# Side-chain swaps in an antibody against a plant cysteine proteinase inhibitor

How does an antibody grip a surface that is part greasy, part charged and part loop? This site, on a cysteine proteinase inhibitor from Lamiales, combines hydrophobic strands, a glutamate-bearing helix and a glycine-rich N-terminal stretch. Burying the hydrophobic parts must be balanced against finding partners for polar groups that lose their water.

Target: MAATTPSGGINPIEGFENSLEIECLARFAVDEYNKKQNALVLEFKKVLDAKQQLVAGFMYYLTLEVFDRVEKKKKECETKVWVKPDNSKELQEFKFFGDA

Starting antibody Fv: VH: QVQLQQSGAELVKPGASVKISCKASGYDFTQYLMNWVKQRPGKGLEWIGQIAPGIGYTNYNGKFKGKATLTADKSSSTAYMQFSSLTSEDSAVYFCARATQLLSQGFDYWGQGTTLTVSS VL: DIQMTQTTSSLSASLGDRVSISCRASQDIDKLLNWYQQKPDGTVKLLIHYATSLQSGVPSRFSGSGFGTDYSLTITNLEQEDIATYFCQQAKGATVTFGAGTKLEIK

Backbone model:
Amino acid sequence: MAATTPSGGINPIEGFENSLEIECLARFAVDEYNKKQNALVLEFKKVLDAKQQLVAGFMYYLTLEVFDRVEKKKKECETKVWVKPDNSKELQEFKFFGDA
Amino acid sequence: QVQLQQSGAELVKPGASVKISCKASGYDFTQYLMNWVKQRPGKGLEWIGQIAPGIGYTNYNGKFKGKATLTADKSSSTAYMQFSSLTSEDSAVYFCARATQLLSQGFDYWGQGTTLTVSS
Amino acid sequence: DIQMTQTTSSLSASLGDRVSISCRASQDIDKLLNWYQQKPDGTVKLLIHYATSLQSGVPSRFSGSGFGTDYSLTITNLEQEDIATYFCQQAKGATVTFGAGTKLEIK
Repeated sequence: MAATTPSGGINPIEGFENSLEIECLARFAVDEYNKKQNALVLEFKKVLDAKQQLVAGFMYYLTLEVFDRVEKKKKECETKVWVKPDNSKELQEFKFFGDA
Repeated sequence: QVQLQQSGAELVKPGASVKISCKASGYDFTQYLMNWVKQRPGKGLEWIGQIAPGIGYTNYNGKFKGKATLTADKSSSTAYMQFSSLTSEDSAVYFCARATQLLSQGFDYWGQGTTLTVSS
Repeated sequence: DIQMTQTTSSLSASLGDRVSISCRASQDIDKLLNWYQQKPDGTVKLLIHYATSLQSGVPSRFSGSGFGTDYSLTITNLEQEDIATYFCQQAKGATVTFGAGTKLEIK
């Protein structure tokens, strides 16, 4: 994914609340975050919002509810997951609510 | 409602080129991948490739690289597939199909098919 | 490329029956498998996506199952309109591939 690559608009995904495929992406994002922390810091709870963007592949923008096992509280986070044309996935961004 | 309307049947001679169109309506053409599929009697379904119409990105089945060229015209919401150097093996029905925005990328809407006959 | 195998090319059943159509992938496809119905007039319809998810507007008598390399489409309470050829298709690899199809006829 590069800034010079053309992209489509960002659109909501209807029915994301009941989509096993969106949940799969959400769990991937949480798992990748935990791998970077070398610990099971976050537990995935649910998807709060989902949008997608046509790029080379798809960019998924997910708003998640997670439980932070270190801080012992629920958090909301925003994440970007790139599904490449070969169907491999890459976590692009993981931010907690209120982060700049 | 989503509709994909393909151009009519083609009868061409070996060695010629042909361009098949697929006009989309009822959805945002630039937000979904458009796929092309070949169906020959007894050979089943073969995926030719896909195009991201909004950005022009293409991905081809290696079997069809150099044979098929996928393009799209955003202003008319029309996808195109051009074949070159046609042989009798290219005689088939060709479908355009929209992929969903999900991981499985299921082809949720299909055109009616375009019959191509390559005959000397 | 990932090869998709539908070993049964033709299947005959009676109205009201329950049938299952099998599809096997040459490698694990992680439930990235779709099922299609092609009617005798050539029209194609997506039935099941992601191995088990019923596409909107598809009757609940259709269902999908499986994981790894082995997948099935099940049709219960067969109706006349179910006369069709059924294809599986994988979306795991960069090249999309289809099974050869299973033709369902109703006696």

Nothing here has been made or tested, so all structures and outcomes are computed. Numbering is sequential along each chain. Antibody residues are labelled VH or VL, and unlabelled residues are the target's. Each design makes one swap in the incumbent, the best design so far.

## VH Q31R

VH Gln31, in CDR-H1, lies against Gly9 and Asn11 and hydrogen-bonds to the latter. Think of Q31R as a predicted upgrade to binding, and as the new incumbent.

Arginine keeps those contacts and adds Gly8, probably because its longer chain covers more of the loop. Elsewhere, VH Gln101 gains a backbone hydrogen bond to Gln52, while VH Ile55 leaves Val55.

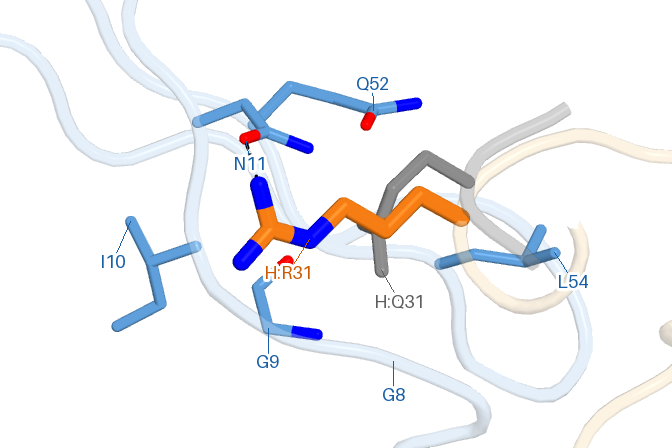
VH Q31R near Gly8, Gly9 and Asn11, with the old side chain gray, the new one orange and target residues blue. Each close-up shows one of several predicted models, with close polar atoms joined by dashes; only those that persist from model to model count as bonds in the text.

## VH L103P

VH Leu103, in CDR-H3, nestles among Glu21, Cys24, Leu25 and Val83, and its backbone hydrogen-bonds to Glu21. The L103P variant has far lower predicted affinity than the incumbent.

No reliable bound arrangement emerges. Proline lacks both a backbone NH and leucine's reach, so it probably undermines polar and hydrophobic contacts together.

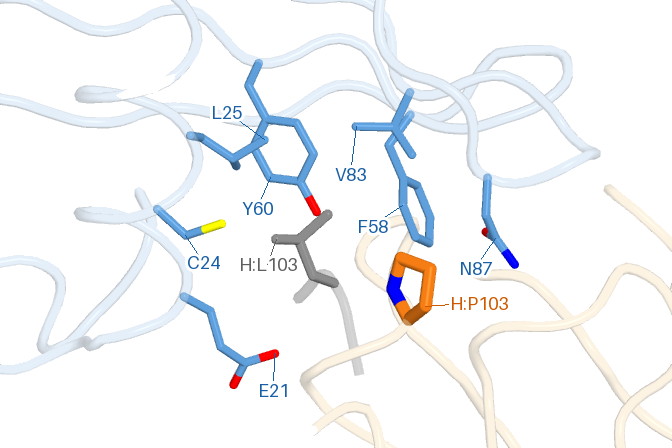
VH L103P overlaid on the incumbent's pose, near Glu21, Cys24, Leu25 and Val83.

## VL G93S

VL Gly93, in CDR-L3, makes a backbone hydrogen bond to Asn87. With G93S, predicted binding drops steeply.

The antibody's placement becomes uncertain. Glycine permits backbone angles that other residues resist, and this loop may depend on them.

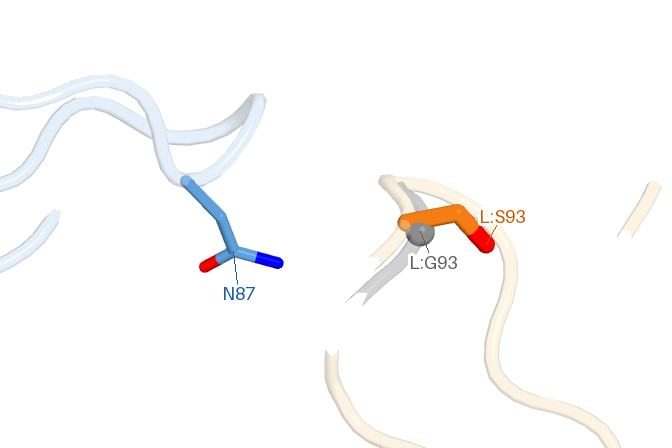
VL G93S overlaid on the incumbent's pose, beside Asn87.

## VL G93Q

Glutamine offers a longer polar chain in place of the same glycine facing Asn87. Once G93Q is in, the antibody is expected to bind much more loosely.

Again the complex cannot be modelled with confidence. Since small and long replacements fare alike, having any side chain may be the problem.

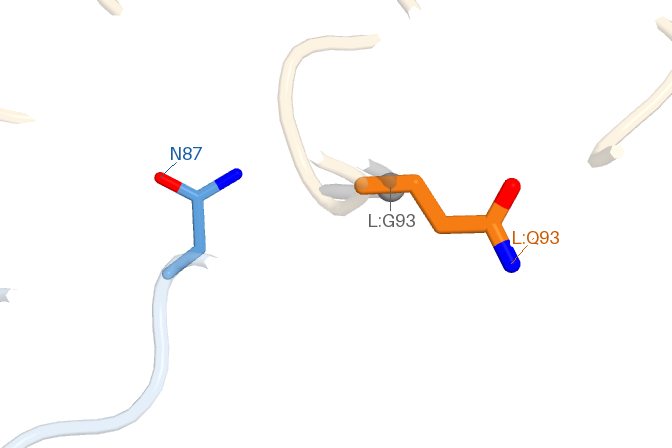
VL G93Q overlaid on the incumbent's pose, beside Asn87.

## VL A94L

Next door, VL Ala94 only grazes Pro85, Asp86 and Asn87. Given A94L, the model expects greatly diminished binding.

No dependable pose results. Leucine may crowd this largely polar turn, since light contact need not mean spare room.

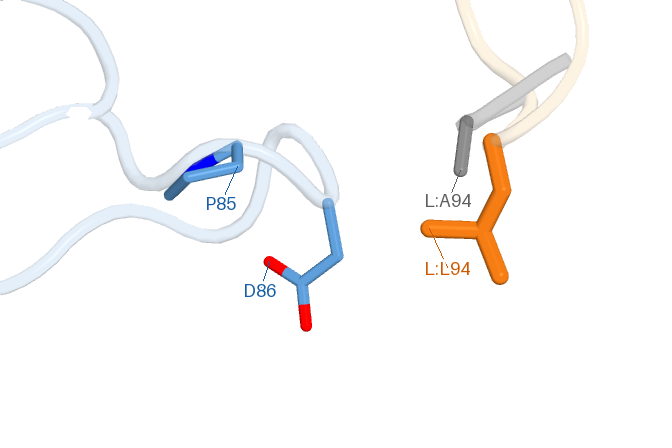
VL A94L overlaid on the incumbent's pose, near Pro85 and Asp86.

## VH Q105E

VH Gln105, in CDR-H3, rests against Phe58. Here's the takeaway for Q105E: predicted binding deteriorates badly.

The model finds no convincing fit. Glutamate has nearly glutamine's shape, so the likely cause is negative charge, awkward beside an aromatic ring and near Glu21.

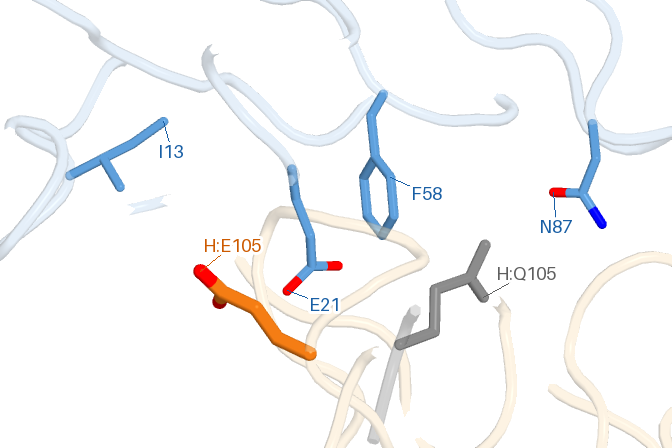
VH Q105E overlaid on the incumbent's pose, near Glu21, Phe58 and Asn87.

## VH I55N

VH Ile55, in CDR-H2, leans on Thr5 and Ser7. Think of I55N as a downgrade to predicted binding.

Asparagine touches Pro6 and Ser7 and hydrogen-bonds to the Thr5 backbone, while VL His49 gains a hydrogen bond to Glu21. These bonds may merely replace ones to water, without repaying the lost hydrophobic surface.

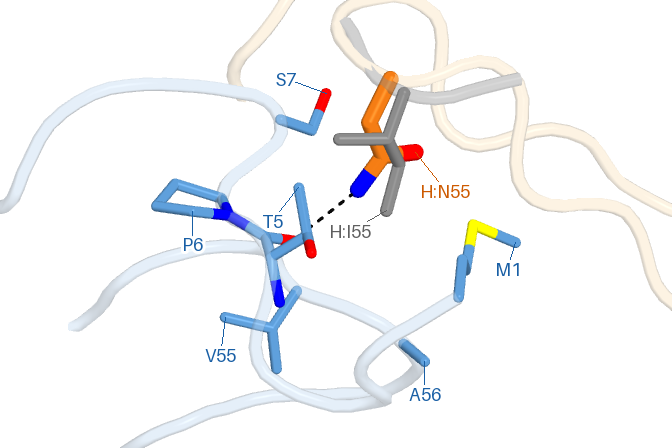
VH I55N beside Thr5, Pro6 and Ser7.

## VH Q105R

Arginine now replaces VH Gln105, the neighbor of Phe58. The Q105R variant has higher predicted affinity and becomes the incumbent, retaining Q31R.

Arginine also lies against Phe58, and VH Gln101 loses its backbone bond to Gln52. The contacts alone do not explain the gain, though a long, positive side chain plausibly suits an aromatic ring on an acidic target.

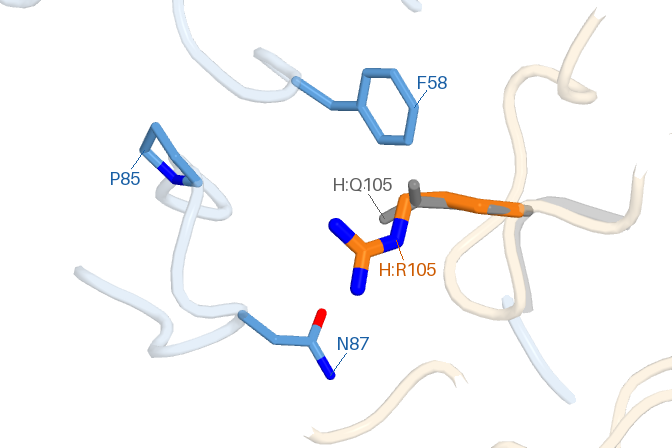
VH Q105R near Phe58, Pro85 and Asn87.

## VH N59L

VH Asn59, in CDR-H2, just brushes Pro85. With N59L, predicted binding stays about level, and the swap is not kept.

Leucine meets Pro85 more fully, but the contact may be too peripheral to matter.

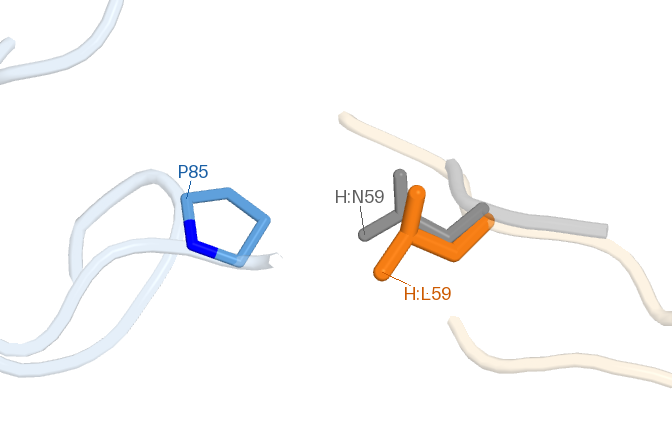
VH N59L beside Pro85.

## VL L32H

VL Leu32, in CDR-L1, has a glancing contact with Asn87. Once L32H is made, the antibody is modelled to bind far more loosely.

Histidine makes no consistent target contact. Losing so faint a touch hardly explains the drop, so the polar ring may disturb the antibody's own loop packing.

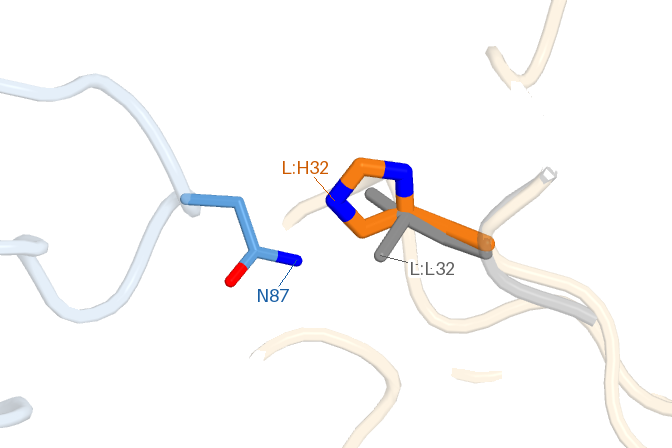
VL L32H near Asn87.

## VL Y50W

VL Tyr50, in CDR-L2, sits against Leu20 and Glu21 on the helix. Given Y50W, the model expects severely diminished binding.

Tryptophan keeps Glu21 but loses Leu20. VH Leu102 also leaves Ile22, although VL Ala94 settles against Asp86. The larger ring seems to unseat the grip on the helix.

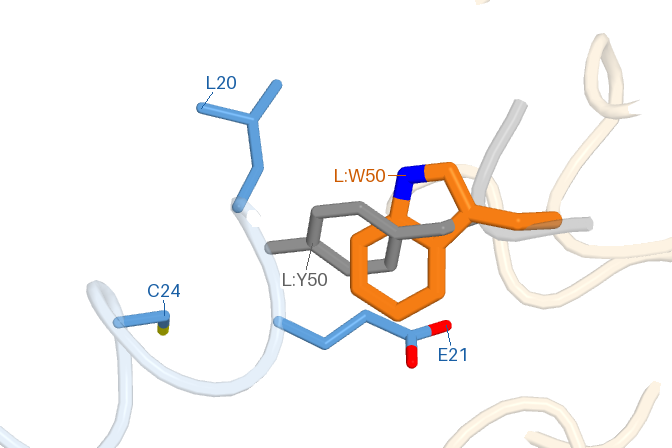
VL Y50W beside Leu20, Glu21 and Cys24.

## VL L32I

This design puts isoleucine in place of VL Leu32, at the fringe of Asn87. The takeaway for L32I: predicted binding holds roughly steady, and the incumbent stays.

Isoleucine skims Asn87 too, while VH Leu103 loses its packing against Glu21. Set beside histidine, this suggests that aliphatic character matters more than exact branching.

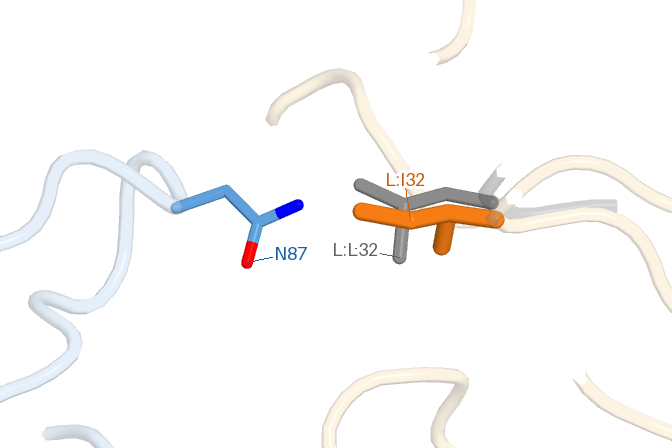
VL L32I near Asn87.

## VH S104N

VH Ser104, in CDR-H3, hydrogen-bonds to Glu21 through both backbone and side chain. Think of S104N as a major predicted downgrade.

Asparagine keeps both kinds of bond and presses against Glu21. New contacts appear with Pro12, Gln52 and Tyr60, but hydrogen bonds from VH Thr30 to Gly8, VH Arg31 to Asn11 and VH Gly54 to Ser7 vanish. The extra bulk may shift the antibody, loosening its hold on the N-terminal stretch.

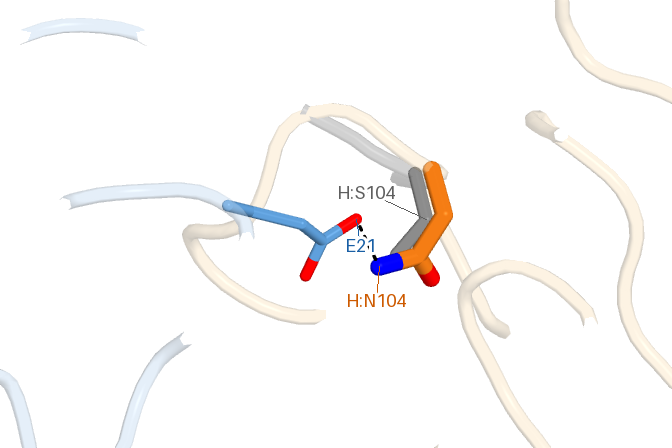
VH S104N beside Glu21.

## VH S104Y

Tyrosine brings a large ring in place of the same serine bonded to Glu21. The S104Y variant has much lower predicted affinity than the incumbent.

Tyrosine touches Glu21 without hydrogen-bonding to it. VH Arg31 loses its bond to Asn11, VH Ile55 leaves Thr5 and VH Leu103 leaves Cys24, although VL Ala94 meets Asp86 more closely. Both replacements suggest that only a small residue fits.

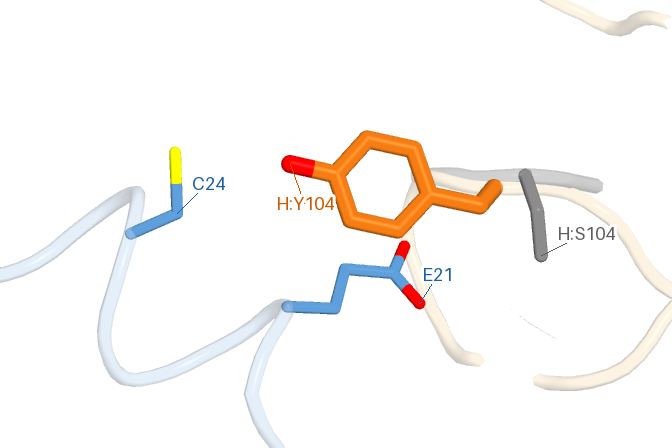
VH S104Y near Glu21 and Cys24.

## VH I55F

Phenylalanine replaces VH Ile55, which lies along Thr5 and Ser7. With I55F, predicted binding falls sharply.

The ring adds contacts with Met1 and Pro6, but the backbone bond between VH Thr30 and Gly8 disappears. It may displace the N-terminal stretch. Together with asparagine, this points to a need for moderate hydrophobic bulk.

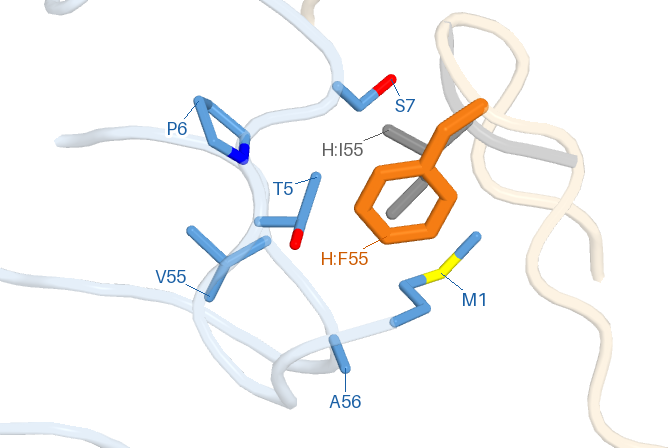
VH I55F near Met1, Thr5, Pro6 and Ser7.

## VH R105S

In the incumbent, VH Arg105 lies against Phe58. Once R105S is introduced, the antibody is expected to bind much more loosely.

Serine scarcely reaches the ring, and VH Leu103 loses Cys24, although VH Gln101 regains its backbone bond to Gln52. Across glutamine, glutamate, arginine and serine, the position seems to need length without negative charge.

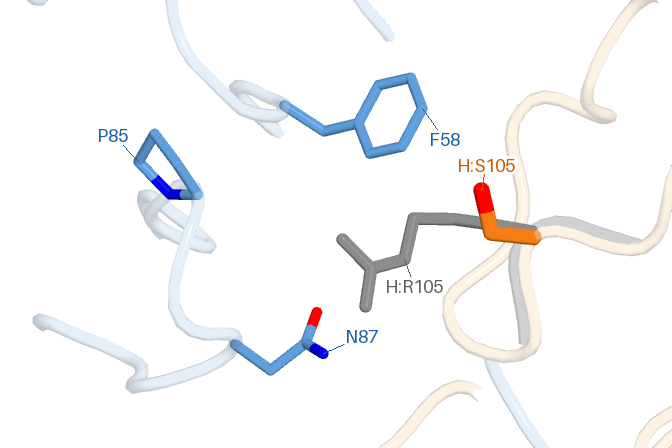
VH R105S near Phe58, Pro85 and Asn87.

## VH Y57F

VH Tyr57, in CDR-H2, covers Ala56 and Pro85. Given Y57F, the model expects essentially unaltered binding, so tyrosine stays.

Phenylalanine keeps the same contacts, suggesting that the hydroxyl contributes little.

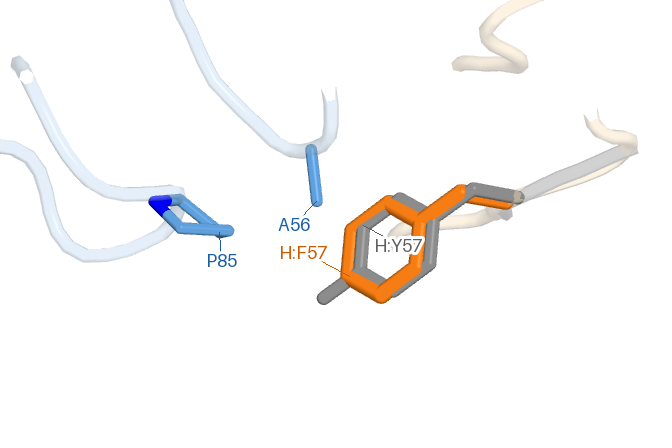
VH Y57F beside Ala56 and Pro85.

## The resulting antibody

The best design overall is VH Q31R/Q105R. Its interface is modelled with confidence, and its predicted binding is far better than the starting antibody's.

Final sequence: VH: QVQLQQSGAELVKPGASVKISCKASGYDFTRYLMNWVKQRPGKGLEWIGQIAPGIGYTNYNGKFKGKATLTADKSSSTAYMQFSSLTSEDSAVYFCARATQLLSRGFDYWGQGTTLTVSS VL: DIQMTQTTSSLSASLGDRVSISCRASQDIDKLLNWYQQKPDGTVKLLIHYATSLQSGVPSRFSGSGFGTDYSLTITNLEQEDIATYFCQQAKGATVTFGAGTKLEIK

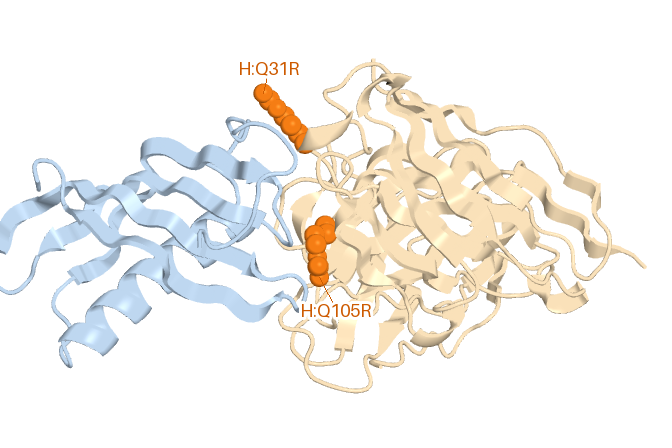
The final complex, with the target pale blue, the antibody pale orange and the VH Q31R/Q105R side chains as orange spheres.

## What this target wants

At the helix, the predictions favor hydrophobic VH Leu103, with its backbone free to bond to Glu21, flanked by small, hydrogen-bonding VH Ser104 and supported by VL Tyr50. At Phe58 they favor long, positive VH Arg105. Along the N-terminal stretch, they favor far-reaching VH Arg31 and aliphatic VH Ile55. Near Asn87, VL Gly93 and VL Ala94 are best left small.

VH Leu33, VH Ala52 and VH Leu102 add hydrophobic contacts, and VH Gln101 bonds to Gln52 and Tyr60, though none of these is varied. There is some freedom in the choice of aromatic ring at VH 57, aliphatic chain at VL 32, and asparagine or leucine at VH 59.

The predictions argue against proline at VH 103, an acidic or short residue at VH 105, polar replacements at VH 55 or VL 32, and added bulk at VH 55, VH 104, VL 50, VL 93 or VL 94. Above all, they favor preserving the hold on both the helix and the N-terminal stretch over adding a local contact that disturbs either.